Researcher: The starting design is a nanobody against a PqqD family protein from the Bacillus subtilis group.

Target: MKVKVHKDVIVYEEDGEIILVNMIKNKFYTLDNFSSYIWTKFSEFNDIAKLIDFISGEYKVDKITVKKDIRDFIYDLARVGIVKVYE

Starting nanobody: QVQLQESGGGLVQAGGSLRLSCAASRSISEFLAMNWYRQPPGMQRELVATIFKSGATIYADSVKGRFTISRDRARNTVYLQMNSLKPEDTGVYYCNALRRTSGLGPPLHYWGQGTQVTVSS

Backbone model:
Amino acid sequence: MKVKVHKDVIVYEEDGEIILVNMIKNKFYTLDNFSSYIWTKFSEFNDIAKLIDFISGEYKVDKITVKKDIRDFIYDLARVGIVKVYE
Amino acid sequence: QVQLQESGGGLVQAGGSLRLSCAASRSISEFLAMNWYRQPPGMQRELVATIFKSGATIYADSVKGRFTISRDRARNTVYLQMNSLKPEDTGVYYCNALRRTSGLGPPLHYWGQGTQVTVSS
């Protein structure tokens, strides 16, 4: 699974806050601190499976729980048009 | 309570200019961003311009190079300078402020009552 930010989305960060602006739908979204951290990791990992392994190891959380949380977050972003998902 | 009051709307001929003002009842430094939206007749409300807490700005493509969002933090006021106005700029213009919520989701929106801008040909 690969994730790309939609081209019509502006990503803005200030004071540890990430604000996402969908310029086509005229919608704003904010991320909390942990979601912002996961967001920054999308560019570091070509494969979400590797991101899941990294987070599971870093925070000592079972891989199944991390997988569910990461996938739910990605699909929420896709549902609101922030990212595109590629298998 | 956050209250936003727009002013400066009116009737203007195509090619003309207007400056809209939005006075906030609280410090505008408390918000993630301040926006101008507009609602053309019979259409949905659309984002026109944003100014973020840092002063960075974004604009809808339809207004780039013609409109400028700015602010005066000492007066808690946000402005929209509208130049080279066109009939398609006609609509109700709304001031909007954003406040963070937890998690992924839309921020809290605070809206003014709107000010009418009418551009005649």

How does it sit on the target?

Modeller: The structures and binding effects here are all inferred by computation, not observed. Numbering is sequential along each chain, with no antibody scheme. The nanobody lies across the target's strands, where its Asn35, Leu47, Thr50, Leu98 and Pro107 gather around target Phe28. CDR1 touches target Ile19, and CDR2 covers the area around target Tyr12. CDR3 pairs its backbone with target Thr30 and reaches toward target Phe73.

Researcher: The first round changes binder Pro106 to Arg in CDR3. The proline rests against target Tyr29. Should this change be avoided?

Modeller: Yes, predicted binding drops, so the starting design remains the reference. The arginine cannot be placed reliably, which leaves the reason uncertain. Repulsion from nearby target Lys27 and Arg79 is one possibility.

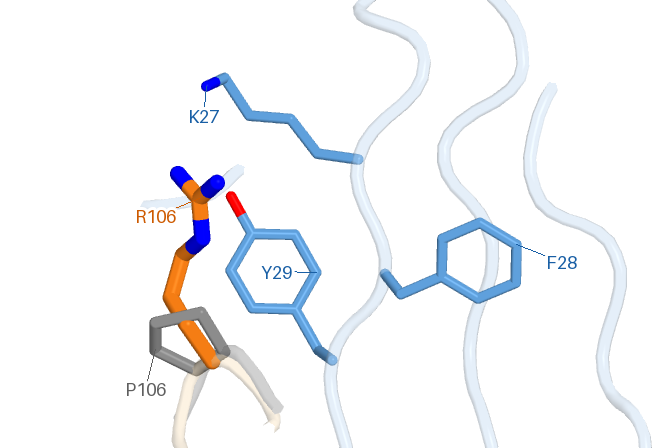
Binder Pro106 to Arg, with the old side chain in gray, the new one in orange, and target Lys27, Phe28 and Tyr29 in blue. Each close-up shows one of several predicted models, with close polar atoms joined by dashes; the text follows the consensus of the predictions, so the two can differ.

Researcher: Binder Lys53, in CDR2, only grazes target Glu14. Does Lys53 to Arg weaken or strengthen binding?

Modeller: Neither; predicted binding is steady, and the lysine stays. Arginine keeps the positive charge and the same marginal contact, which probably explains the similarity.

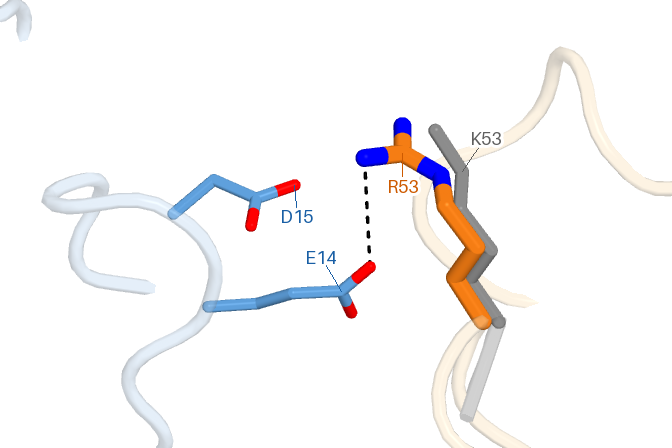
Binder Lys53 to Arg beside target Glu14 and Asp15.

Researcher: In CDR1, binder Leu32 lies against target Ile19. Will Leu32 to Phe let the binder engage the target more strongly?

Modeller: Yes, more strongly in the prediction, and this becomes the reference. Phenylalanine keeps the contact with target Ile19 and also reaches Thr30, so the larger ring plausibly covers this strand surface more fully. Other contacts shift too, including a new salt bridge from binder Lys53 to target Glu14.

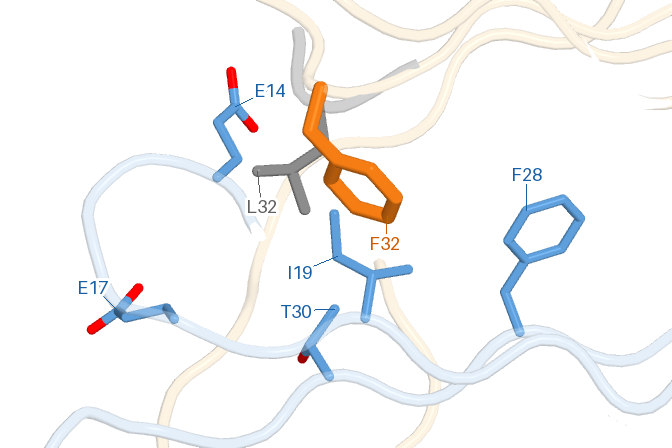
Binder Leu32 to Phe among target Ile19, Phe28 and Thr30.

Researcher: The next round combines binder Thr50 to Val in CDR2 with Pro106 to Glu. The threonine touches target Phe28, while the proline now only brushes target Phe28 and Tyr29. Is binding lost?

Modeller: No, a gain is predicted, and both changes enter the reference. Valine stays against target Phe28. Glutamate forms salt bridges with target Lys27 and Arg79 and touches Val80. Matching that positive patch is a likely reason, although this round alone cannot divide the credit.

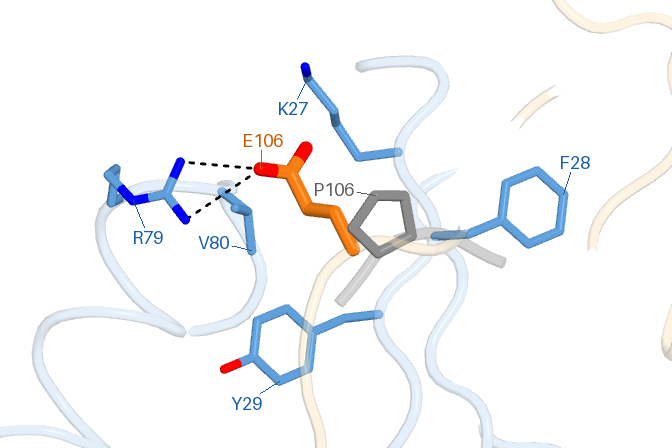
Binder Pro106 to Glu with target Lys27, Arg79 and Val80.

Researcher: Now take binder Phe32 to Ile with Glu106 to Val. The ring contacts target Ile19 and Thr30, and the glutamate meets target Lys27, Arg79 and Val80. Is this variant a gain, a loss or neutral?

Modeller: A predicted loss, so neither change is kept. Isoleucine retains only target Ile19, and valine lies against target Tyr29 with no salt bridges. Reduced packing, lost charge pairing or both could be responsible.

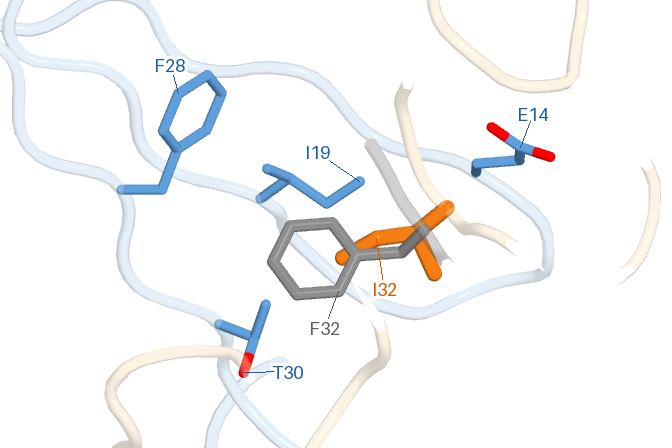
Binder Phe32 to Ile near target Ile19, Phe28 and Thr30.

Researcher: Binder Gly105, in CDR3, hydrogen bonds through its backbone to target Thr30. Should Gly105 to Arg be avoided?

Modeller: Yes, computed binding falls, and glycine stays. The backbone pairing survives, but other hydrogen bonding to target Thr30 is lost, as is the bond from binder Arg100 to the backbone of target Leu31. A long, positive side chain may unsettle the loop here.

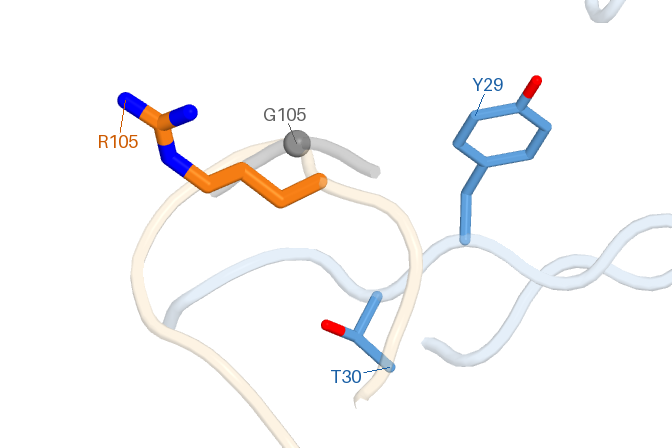
Binder Gly105 to Arg beside target Tyr29 and Thr30.

Researcher: Also in CDR3, binder Arg100 forms a salt bridge with target Glu17, touches Ile19 and Thr30, and bonds to the Leu31 backbone. Binder Glu106 pairs with target Lys27 and Arg79. Does Arg100 to Tyr with Glu106 to Ser weaken or strengthen binding?

Modeller: It weakens predicted binding greatly, and the reference stands. Tyrosine lies against target Glu17, Ile19 and Thr30 without the arginine's polar bonds, while serine hardly reaches target Phe28 and Tyr29. Removing salt bridges at both positions probably explains the large drop, though their shares are unknown.

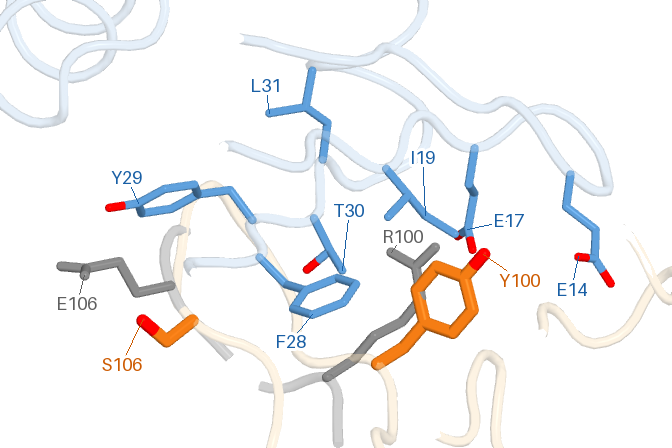
Binder Arg100 to Tyr and Glu106 to Ser with target Glu17, Ile19, Phe28, Tyr29 and Thr30.

Researcher: Binder Val50 contacts target Phe28, and binder Lys53 now rests against target Glu14. Will Val50 to Thr with Lys53 to Arg make the binder engage more strongly?

Modeller: No, about as strongly in the model, so neither is carried forward. Threonine, similar in size to valine, still meets target Phe28. Arginine adds a salt bridge to target Glu14, without evident benefit to the pair of changes.

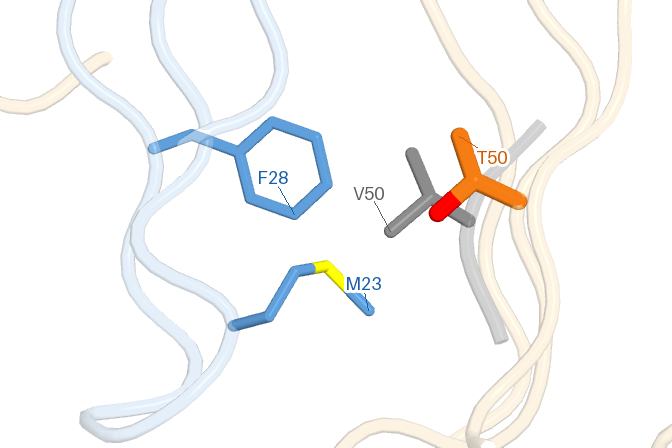
Binder Val50 to Thr near target Met23 and Phe28.

Researcher: Staying with that valine against target Phe28, is binding lost with binder Val50 to Asp?

Modeller: No, it is predicted to be preserved, and the reference keeps valine. Aspartate also touches target Phe28, which loses contact with binder Asn35 and gains it with binder Phe52. A charge beside an aromatic ring could be costly, but this position seems to accept small side chains of varied polarity.

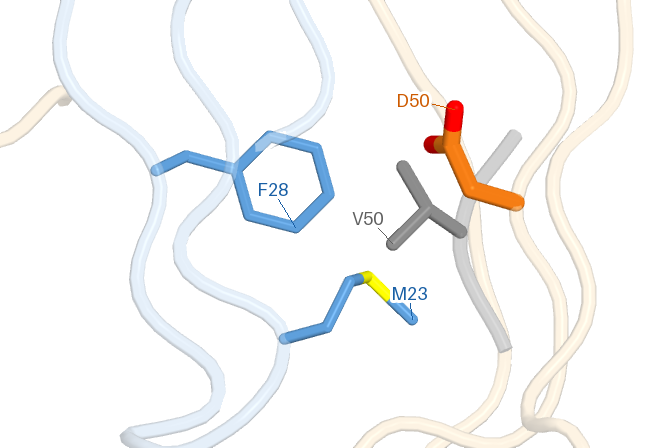
Binder Val50 to Asp near target Met23 and Phe28.

Researcher: Binder Pro107, in CDR3, also sits against target Phe28. Would you label Pro107 to Arg a gain, a loss or neutral?

Modeller: A large predicted loss, so proline stays. The arginine's position is too uncertain to read contacts from. Proline may both fit the aromatic ring and stiffen the loop, jobs that a flexible, charged residue would do poorly.

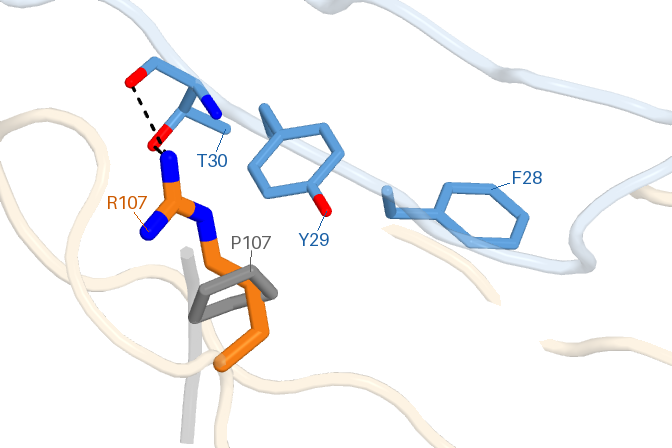
Binder Pro107 to Arg with target Phe28, Tyr29 and Thr30.

Researcher: In CDR2, binder Ser54 hydrogen bonds to target Tyr12. Should Ser54 to Gln be avoided?

Modeller: Not necessarily; it is neutral in the prediction, and serine remains. Glutamine gives up target Tyr12 to touch Glu14 and bond to Asp15, apparently an even trade.

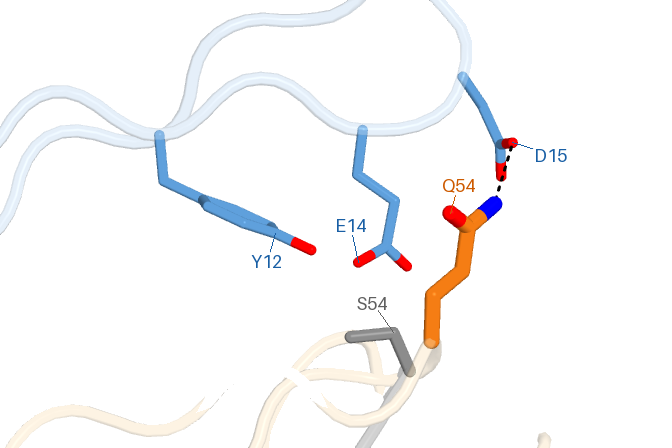
Binder Ser54 to Gln with target Tyr12, Glu14 and Asp15.

Researcher: Binder Glu106 bridges target Lys27 and Arg79 and touches Val80. Does Glu106 to Val on its own weaken or strengthen binding?

Modeller: It weakens modelled binding, so glutamate stays. Valine settles against target Tyr29, the salt bridges disappear, and binder Gly105 loses some hydrogen bonding to target Thr30. With the change isolated, it appears that hydrophobic contact cannot replace the negative charge.

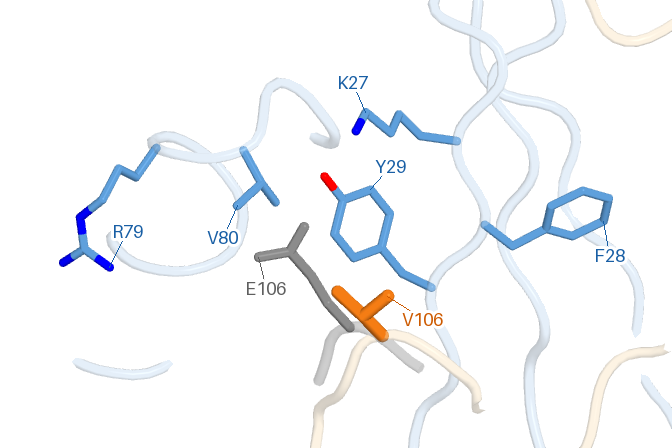
Binder Glu106 to Val with target Lys27, Tyr29, Arg79 and Val80.

Researcher: Binder Leu104, in CDR3, contacts target Tyr29, Leu31 and Phe73, and binder Gly105 bonds to target Thr30. Will Leu104 to Phe with Gly105 to Gln give stronger engagement?

Modeller: No, expected binding is about the same, and neither is adopted. Phenylalanine adds contact with target Asp76 and Leu77, while glutamine keeps only the backbone pairing with target Thr30. The changes might offset each other, or each might matter little.

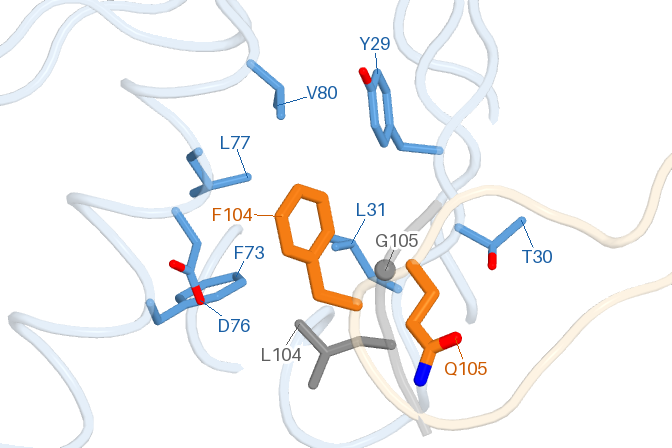
Binder Leu104 to Phe and Gly105 to Gln with target Tyr29, Thr30, Leu31, Phe73, Asp76 and Leu77.

Researcher: Binder Lys53 still leans on target Glu14. Is binding lost with Lys53 to Arg alone in the current reference?

Modeller: No, computed binding holds, and the reference is unchanged. Arginine makes a salt bridge with target Glu14, but the pairing may barely repay the cost of drawing those charges out of water.

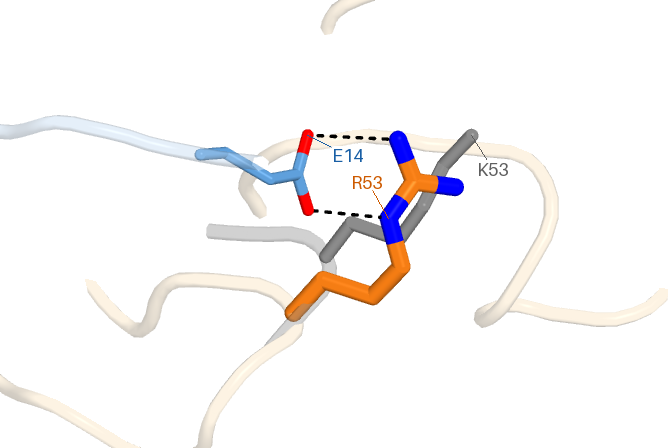
Binder Lys53 to Arg beside target Glu14.

Researcher: Binder Leu104 to Ser replaces the side chain lying against target Tyr29, Leu31 and Phe73. Gain, loss or neutral?

Modeller: A predicted gain, and serine joins the reference. It keeps contact with target Leu31 and hydrogen bonds to target Ser35 and to both the backbone and side chain of target Asp32. A small hydroxyl group seems to suit these polar partners well enough to outweigh the lost hydrophobic contacts.

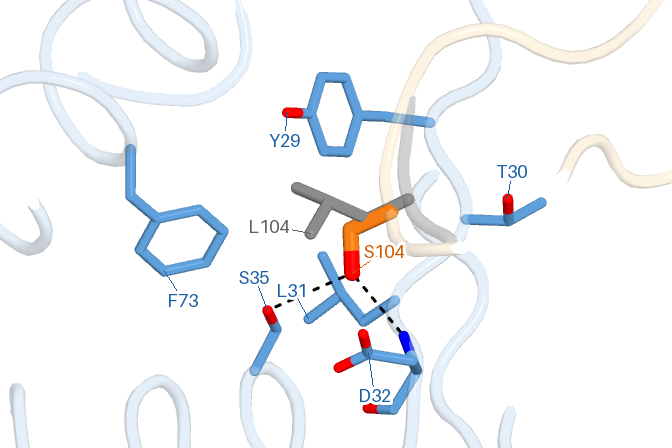
Binder Leu104 to Ser with target Leu31, Asp32, Ser35 and Phe73.

Researcher: In this reference, binder Glu106 still meets target Lys27, Arg79 and Val80. Should Glu106 to Gly be avoided?

Modeller: Yes, predicted binding declines, and glutamate is retained. Glycine only skims target Phe28 and Tyr29. As with valine, the missing salt bridges are the likeliest cause.

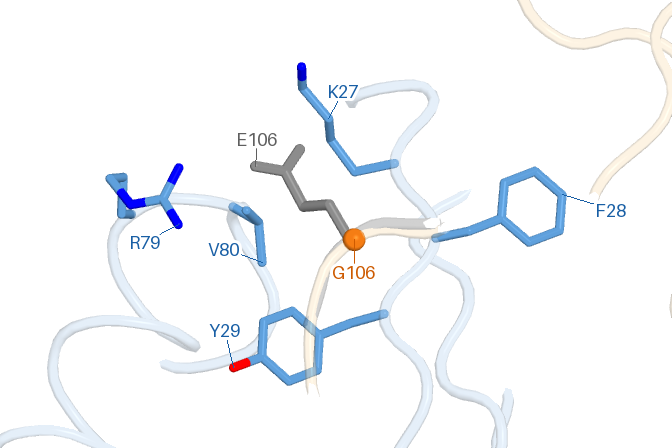
Binder Glu106 to Gly with target Lys27, Phe28, Tyr29 and Arg79.

Researcher: Binder Ser54 has its hydrogen bond to target Tyr12. Does Ser54 to Tyr weaken or strengthen binding?

Modeller: Neither; modelled binding is level, so serine stays. Tyrosine instead lies along target Glu14 and Asp15 and bonds to the latter. Like glutamine, it seems to exchange one polar partner for another of similar value.

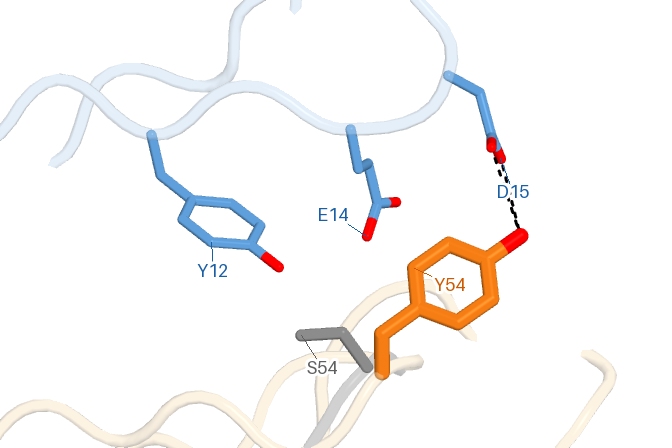
Binder Ser54 to Tyr with target Tyr12, Glu14 and Asp15.

Researcher: Binder Ile58, in CDR2, touches target Ile10 and Met23. Will Ile58 to Pro let the binder engage more strongly?

Modeller: No, about as strongly by prediction, and isoleucine is kept. Proline holds on to target Ile10, while binder Val50 picks up target Met23 and binder Phe52 reaches target Val21. These neighbours may compensate for the smaller side chain.

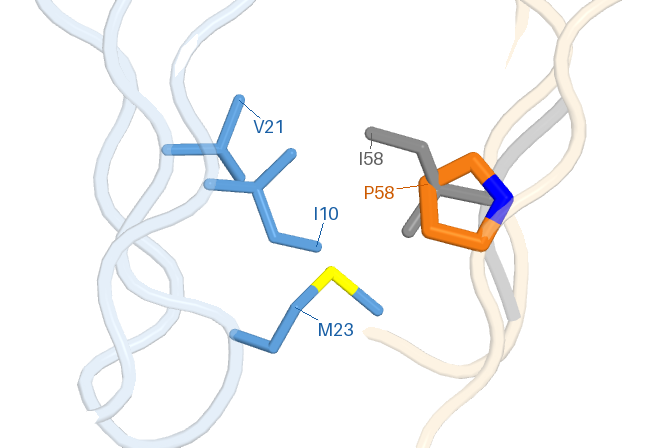
Binder Ile58 to Pro near target Ile10, Val21 and Met23.

Researcher: Which design comes out best overall?

Modeller: The nanobody carrying Leu32 to Phe, Thr50 to Val, Leu104 to Ser and Pro106 to Glu. It is predicted to bind far better than the start, with a confidently modelled interface.

Final nanobody: QVQLQESGGGLVQAGGSLRLSCAASRSISEFFAMNWYRQPPGMQRELVAVIFKSGATIYADSVKGRFTISRDRARNTVYLQMNSLKPEDTGVYYCNALRRTSGSGEPLHYWGQGTQVTVSS

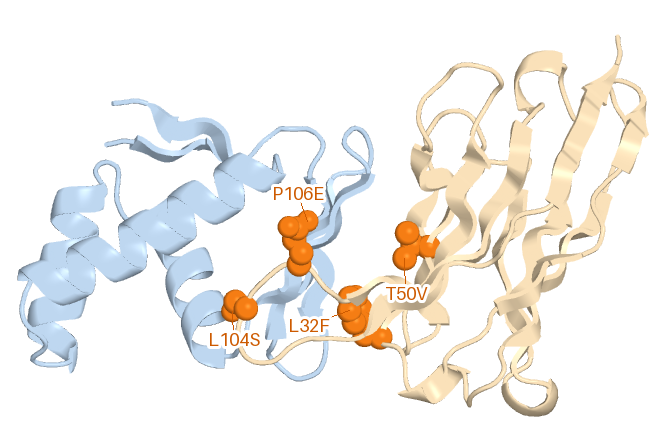
The final complex, with the target in pale blue, the binder in pale orange, and side chains that differ from the start as orange spheres.

Researcher: What does this target want from a binder?

Modeller: The predictions favor a CDR3 that matches the target's charges and polar groups. The best supported feature is glutamate at binder position 106, facing target Lys27 and Arg79. They also favor serine at 104 for bonding to target Asp32 and Ser35, glycine at 105 along target Thr30, and proline at 107 against target Phe28. Binder Arg100, paired with target Glu17, looks worth keeping, though it is never changed alone. In CDR1, they favor an aromatic ring at 32 spanning target Ile19 and Thr30.

CDR2 appears more tolerant: binder positions 50, 53, 54 and 58 accept the alternatives tried with little predicted effect, even when a salt bridge is added. Binder Asn35, Leu47 and Leu98 help surround target Phe28, but their preferences are untested. The predictions argue against removing the negative charge at binder position 106, and against arginine at 105, 106 or especially 107.